# Editing a minibinder against a Pseudomonas DUF1318 domain-containing protein

Target sequence, possibly one domain of the protein: MNTTRLILPLLASLAGEATAHAENLDQTEARTRIGQVLTCKRTVSPEQFDALVKAAKGQATVQASELSDAEYSLPQPVDVYGKPITQLTAHAASDGEGDFNEFSGVFKGQRVEDIARLSGIGKDDLGHYTQAVGNHDLSLRDESGSTYIACTQDKRSAQ

Starting minibinder, 65 residues: QEETEEEKKERKEELEILLEEKIKARNKYKQLMEVFKNSDNYNYFLRRFEFFERRIEKAKKELEQ

Backbone model:
């Protein structure tokens, strides 16, 4: 039971099918994982986050630089606390900033107090909407009438 | 569990190094805010400056323990 046809198509089929299946199967799962990153339930590198956004068929709208974080838009929203997010950012700490990454999303037109109530994130000792989640820092902030949710993934080994 | 005096010293020395890193980063973004005060990038640098201000406050509080 050995045919030249099985050997050749198997190699080509595996490569083609893996690529096609990964792309199709990953879109819904990619959005789920993005939501997990934004709420500090999943740890990723900036490169892994970019791959998740691409698997969700999102587009990079601003490339990371010394002048801005990476920005992304999603064609289908990620649901976080029952609210849609389609705009995301990623910050990789540069030399001299320490060893962290930060991933964020925007609740357009939602008040920070409302998202805080939905999420259960309260104010810390310093009056900021923050919550420790393992080694990560989950935060909410108001900006121009919208709420940003951010997960700061601090990689300090001594802490 | 219980921290030894040597472990506490090492922890505080590491916290001080990390605090100095945050202060340098905060100062970088403060300078960038001033340089770009009339540009679309101002709000980005302001957000980073405020981020490091919060991290510095937290680190100083940790050092008091």
């Amino acid at each position: 039971m050995n045919t030249t046809r099985l050997i050749l198509p198997l190699l080509a089929s595996l490569a083609g099918e893996a690529t096609a299946h990964a792309e199709n199967l990953d879109q819904t799962e990619a959005r789920t994982r993005i939501g997990q990153v934004l709420t500090c339930k999943r740890t990723v590198s900036p490169e892994q986050f970019d791959a998740l956004v691409k698997a969700a068929k999102g587009q990079a709208t601003v490339q990371a630089s010394e002048l801005s974080d990476a920005e992304y838009s999603l064609p289908q929203p990620v649901d976080v606390y029952g609210k849609p997010i389609t705009q995301l950012t990623a910050h990789a700490a540069s030399d001299g900033e320490g060893d962290f990454n930060e991933f964020s999303g925007v609740f357009k037109g939602q008040r920070v107090e409302d998202i805080a109530r939905l999420s259960g994130i309260g104010k810390d000792d310093l009056g900021h909407y923050t919550q420790a989640v393992g080694n990560h820092d989950l935060s909410l902030r108001d900006e121009s009438g919208s709420t940003y949710i951010a997960c700061t993934q601090d990689k300090r080994s001594a802490q | 569990q219980e921290e030894t005096e040597e472990e506490k010293k090492e922890r505080k020395e590491e916290l001080e190094i990390l605090l100095e890193e945050k202060i340098k980063a905060r100062n970088k973004y403060k300078q960038l805010m001033e340089v770009f005060k009339n540009s679309d990038n101002y709000n980005y640098f302001l957000r980073r400056f405020e981020f490091f201000e919060r991290r510095i406050e937290k680190a100083k509080k940790e050092l008091e323990q």

The site on this DUF1318 protein spans several strands and their loops. The strands present H91, F100, D137, R141, E143 and D154, the loops add L67, D69, E97, D99, D125 and L126, and R156 sits in a helix. It is a largely acidic surface with a few hydrophobic patches. Throughout, residues numbered 66 or above are the target's, and lower numbers refer to the binder.

The binder uses two helices. Helix 1 meets target E97 through A25, K28 and Y29. Helix 2 places Y44 and F45 on L67, F51 and F52 on F100, and R47, R48, R55 and K58 opposite acidic side chains. Every structure, gain, loss and neutral result here is a computational estimate, not a measurement.

## Step 1: E to D at position 21, F to L at 36, F to Y at 52, R to T at 54

The predicted binding call for these replacements is a loss. In helix 1, D21 settles against target G96, but the smaller L36 nearly loses L67. In helix 2, Y52 adds a hydrogen bond to the E97 backbone, while T54 hardly reaches H128, where arginine rested. Reduced packing may outweigh the new bond, though no single replacement can be blamed.

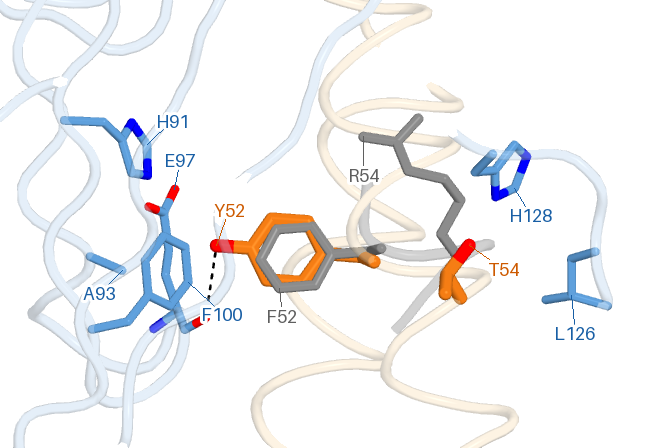
F to Y at position 52 and R to T at 54, with old side chains gray, new ones orange, and target residues including E97, F100 and H128 blue. Here and below, any dashes link polar atoms that lie close in one sampled model; only those that persist from model to model count as bonds in the text.

## Step 2: E to D at position 21, F to Y at 52

This variant's modelled grip on the target is looser than the starting design's. Originally E21 grazes target G96 and G98, and F52 lies against E97 and F100. The variant cannot be placed reliably, so its contacts offer no explanation.

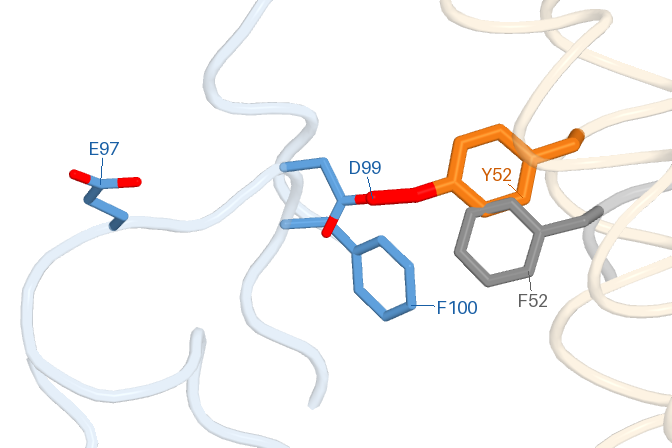
F to Y at position 52, near target E97, D99 and F100.

## Step 3: R to A at position 47

This replacement in helix 2 is predicted to disfavor binding. R47 lies along target R141 and forms a salt bridge with E143, whereas alanine makes no lasting contact. The bridge and packing appear to be worth more than relief from the neighboring positive charge.

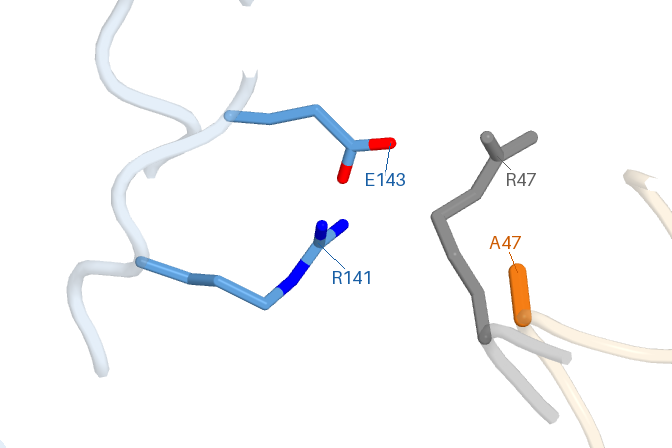
R to A at position 47, opposite target R141 and E143.

## Step 4: E to K at position 14, Y to F at 44

One would expect this variant to bind far more weakly than the starting design. E14, in helix 1, only brushes target Q159, while Y44 covers L67, S68 and D69 and hydrogen-bonds to D69. Phenylalanine lacks the hydroxyl for that bond, a plausible cause, although the variant has no dependable bound model.

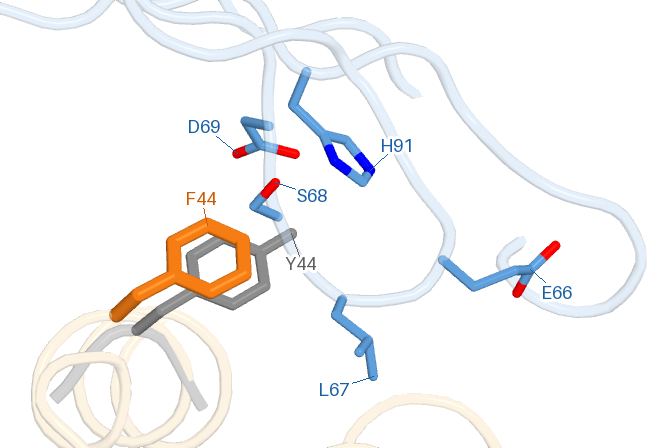
Y to F at position 44, beside target L67, S68 and D69.

## Step 5: V to E at position 35, Y to F at 44

What this pair does to predicted binding is reduce it sharply. V35, in helix 1, has no stable target partner, and the variant's placement is again uncertain. The two large losses share F44, which suggests that the starting design depends on the tyrosine's bond to D69.

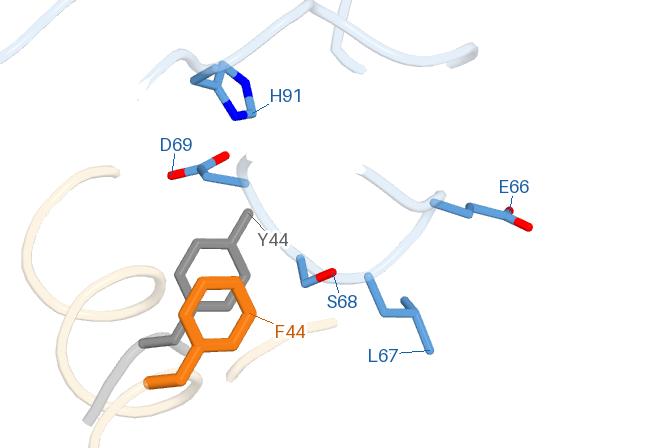
Y to F at position 44, with target E66 through D69 and H91.

## Step 6: A to Q at position 25

The computed binding call is a large loss, leaving the starting sequence as the best design so far. A25 fits against target E97 from helix 1. Glutamine may crowd that loop in this arrangement while offering no complementary charge, but there is no trustworthy pose to check.

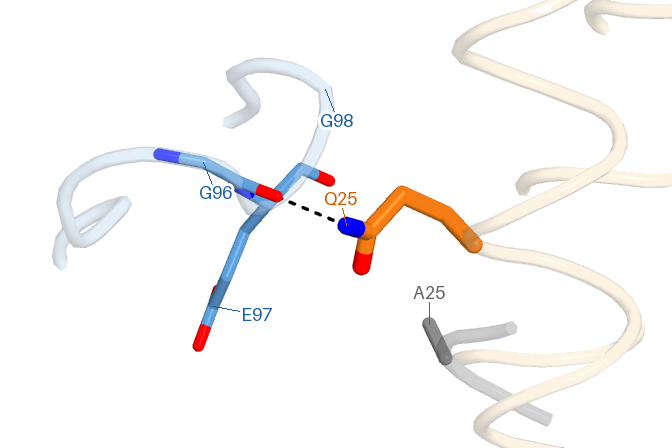
A to Q at position 25, next to target G96, E97 and G98.

## Step 7: L to S at position 46, F to Y at 52

This variant's predicted grip is tighter than before, and both helix 2 replacements carry forward. L46 has no regular partner, but S46 hydrogen-bonds to target R141. Y52 only skims E97 and F100, where phenylalanine packed.

The binder also shifts. N43, R47 and E50 gain contact with E143, Y148 and H128, respectively, while the hydrogen bonds from Y29 to E97 and Y44 to D69 disappear. The serine may favor this new seating, but its effect is not isolated.

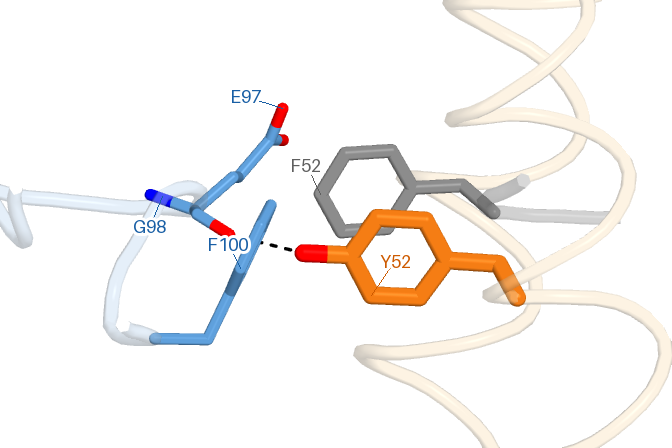
F to Y at position 52, with target E97, G98 and F100.

## Step 8: R to L at position 54

Leucine at this helix 2 position strongly disfavors binding in the model and is dropped. R54 stretches across target L126, H128 and T130, while leucine makes only glancing contact, and binder E50 also loses H128. At this stage the design seems to need arginine's reach.

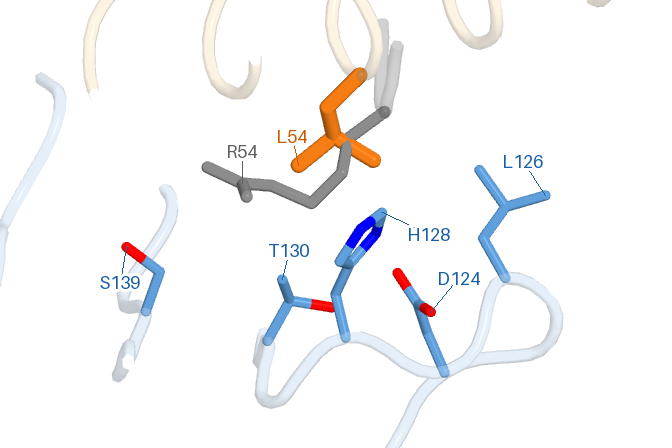
R to L at position 54, near target L126, H128 and T130.

## Step 9: A to K at position 25, F to V at 51

One would expect this variant to bind more tightly than the best design so far, and both replacements stay. K25, like alanine in the shifted pose, just grazes target E97, though its charge suits that acidic loop. V51 keeps F100 but gives up T152. Nearby, R48 gains a hydrogen bond to H91 and Y52 settles onto F100, perhaps because valine leaves them room.

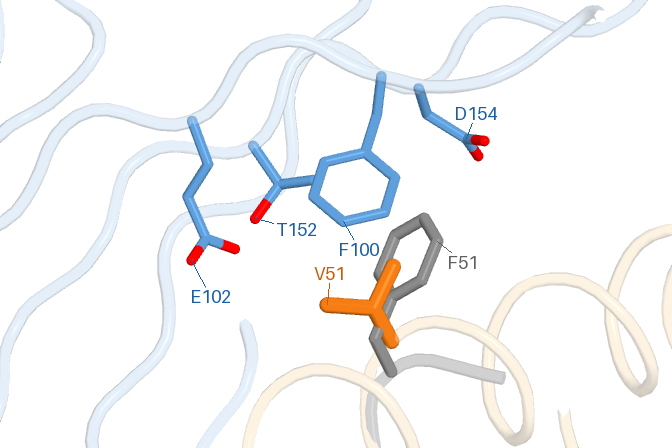
F to V at position 51, facing target F100, E102 and T152.

## Step 10: R to F at position 55

What this helix 2 replacement does to computed binding is improve it, so it is kept. Arginine's salt bridge to target D154 and hydrogen bonds to the G98 and D99 backbone give way to a ring resting on F100 and D154. New salt bridges link K25 to D99 and R54 to D137. Together with aromatic packing, they apparently more than repay the lost bonds.

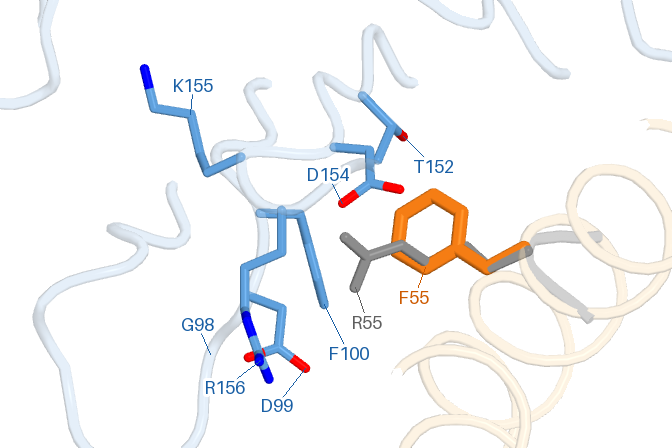
R to F at position 55, among target D99, F100 and D154.

## Step 11: R to E at position 48

The predicted call for this charge reversal in helix 2 is a large loss, so R48 stays. Glutamate retains the hydrogen bond to target H91 but loses the D69 salt bridge and F100 contact. The binder moves, and F36 leaves L67. Repulsion from D69 is a likely contributor.

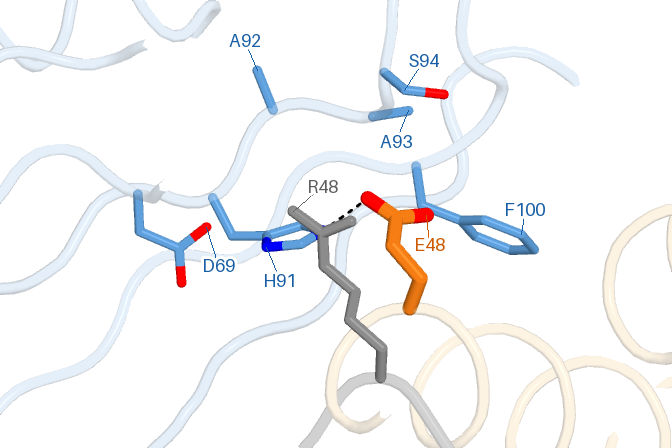
R to E at position 48, near target D69, H91 and F100.

## Step 12: K to Y at position 22, N to Q at 41, Y to F at 44, E to Y at 57

The modelled grip tightens, making this the best design so far. In helix 1, position 22 trades a salt bridge with target D154 for packing against D99. In helix 2, the longer Q41 reaches L67 more fully, and Y57 keeps L126 while adding a hydrogen bond to D125. F44 covers the same loop as tyrosine did.

Credit cannot be divided among the four. F44 may be tolerated now because the hydroxyl's bond to D69 already disappeared in step 7.

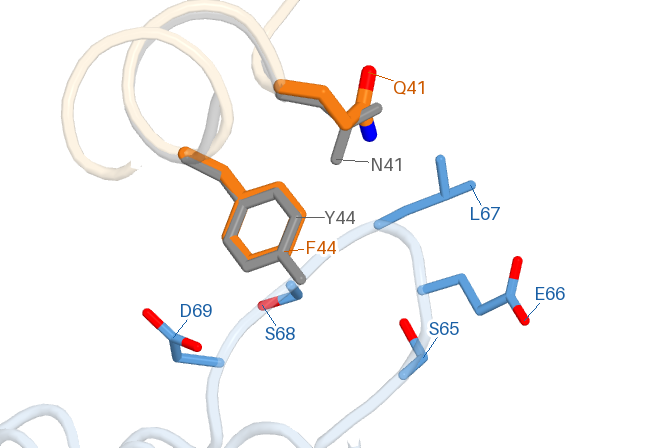
Y to F at position 44 and N to Q at 41, along target E66 through D69.

## Step 13: F to K at position 45, R to A at 48, F to Y at 55, E to Y at 62

These helix 2 replacements are predicted to disfavor binding strongly, and none is kept. K45 exchanges hydrophobic contact with target L67 for a backbone hydrogen bond. A48 loses D69, H91 and E97, Y55 loses D99, and Y62 loses the salt bridge to R156. Removing R48 fits the loss in step 11, but the others may contribute.

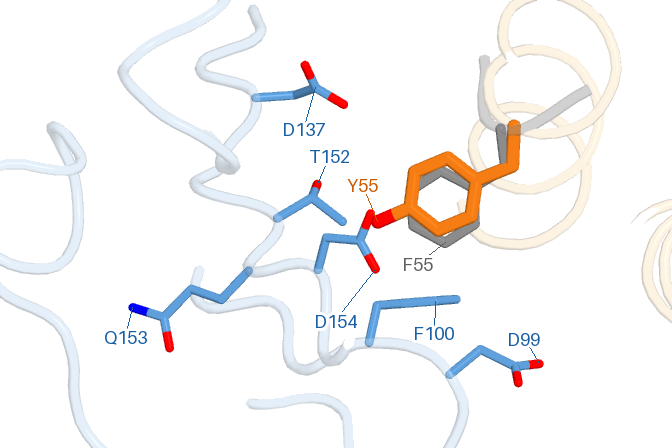
F to Y at position 55, beside target D99, F100 and D154.

## Step 14: E to K at position 14, N to L at 43

One would expect this variant to bind about as tightly as the best design so far, which stays unchanged. Position 14 has no persistent target contact with either charge. In helix 2, L43 leans on target E143 just as asparagine does.

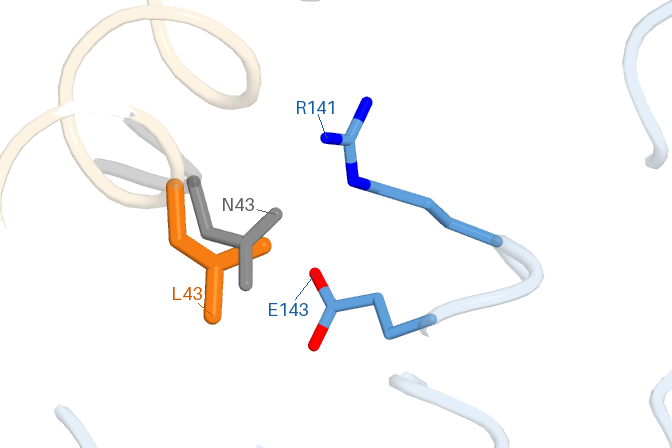
N to L at position 43, near target R141 and E143.

## Step 15: N to L at position 43

What this replacement alone does to predicted binding is essentially nothing, and it is not adopted. Contact with target E143 persists, suggesting that it needs no amide. Comparison with step 14 implies that K14 is also about neutral here.

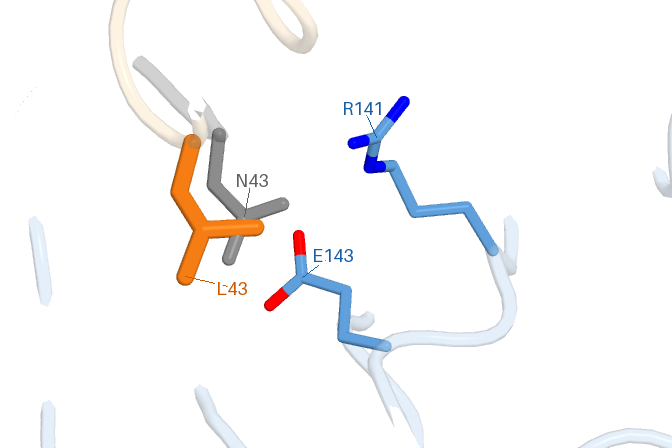
N to L at position 43, with target R141 and E143 alongside.

## Step 16: K to P at position 37, Q to S at 41, F to Q at 55, Y to E at 57

The computed call is a loss, and the set is discarded. Position 37, in the binder's loop, stays clear of the target, and S41 keeps L67 while bonding to its backbone. However, Q55 gives up D99 and F100, and E57 loses D125 and L126. Removing two aromatic surfaces and returning an acid near D125 plausibly explains the decline.

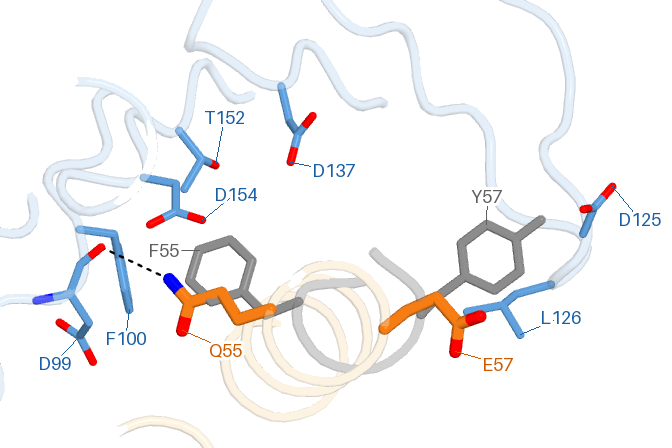
F to Q at position 55 and Y to E at 57, with target F100, D125, L126 and D154.

## Step 17: I to T at position 23, R to L at 54

The predicted grip is hardly tighter or looser than before, and neither replacement is kept. Position 23, in helix 1, has no firm target contact either way. L54 retains packing against target T130 and D137 but loses arginine's salt bridge to D137 and hydrogen bond to T152. Unlike in step 8, leucine now has a surface to rest on, which may explain the milder result.

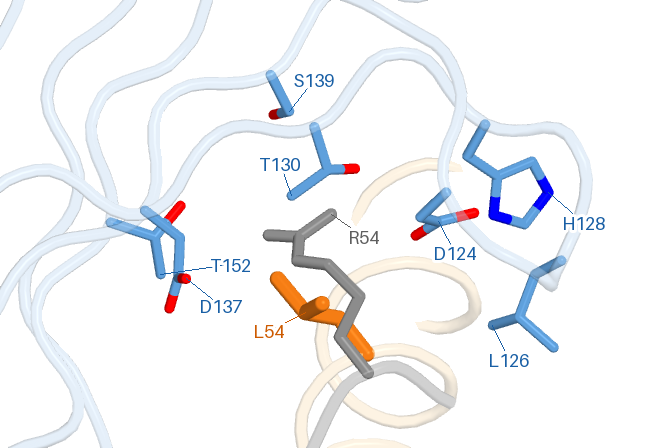
R to L at position 54, opposite target T130, D137 and T152.

## Step 18: N to H at position 43, R to Y at 48

This pair disfavors binding in the model and is set aside. H43 keeps target E143 and adds a hydrogen bond to S144. Y48 hydrogen-bonds to D69 and H91 but cannot form arginine's salt bridge, and K25, K28 and Y29 lose interactions with E97. The new neutral bonds seem a poor substitute for the charge pairs.

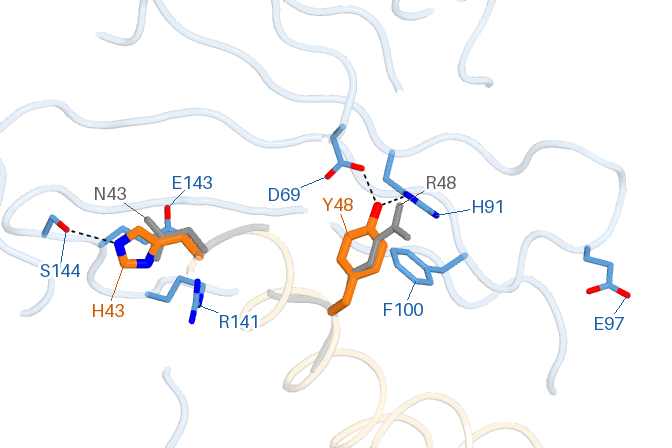
R to Y at position 48 and N to H at 43, with target D69, H91, E143 and S144.

## Step 19: L to R at position 18, R to Y at 47, V to N at 51, E to Q at 62

One would expect weaker binding than with the best design so far, so these are not retained. In helix 1, R18 keeps contact with target R156 and bonds to its backbone. Y47 turns the E143 salt bridge into a hydrogen bond, N51 swaps F100 packing for a bond to E102, and Q62 loses the R156 salt bridge. The lost charge pairs and hydrophobic contact may share the cost.

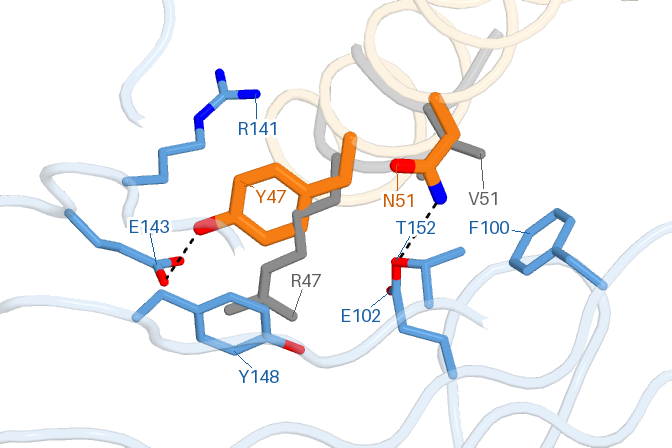
R to Y at position 47 and V to N at 51, near target F100, E102, R141 and E143.

## The resulting design

The overall best is the step 12 design, which includes the replacements from steps 7, 9 and 10. It differs from the start by Y22, K25, Q41, F44, S46, V51, Y52, F55 and Y57. Its interface is modelled with confidence, and its predicted binding is far better than the starting design's.

Final sequence: QEETEEEKKERKEELEILLEEYIKKRNKYKQLMEVFKNSDQYNFFSRRFEVYERFIYKAKKELEQ

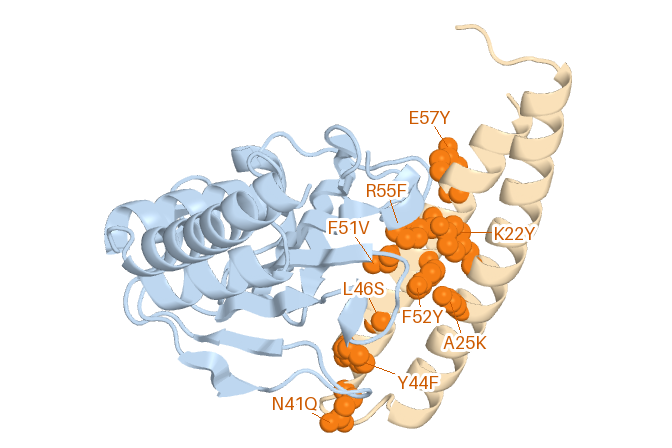
The whole final complex, with the target pale blue, the binder pale orange, and side chains that differ from the start as orange spheres.

## What this target wants from a binder

The predictions favor positive side chains facing the target's acids. The clearest cases are binder R48 at D69 and H91, and R47 at E143, each supported by a single replacement. In the final model, K25, K28 and Y29 also hold the E97 loop, R54 and K58 pair with D137, and S46, E50 and E62 meet the target's own arginines.

Between these charges, the predictions favor hydrophobic and aromatic cover: F36, F44 and F45 around target L67, V51, Y52 and F55 around F100, and Y57 on D125 and L126. Of these, only F55 has a gain shown in isolation. Positions 14, 23 and 43 appear more permissive.

They argue against an acid at position 48, removing arginine at 47 or 48, and combinations that put polar side chains at 45, 51 or 55. Positions 25, 44, 52 and 54 appear to depend on their surroundings, so a replacement there is best judged against the contacts of the current pose.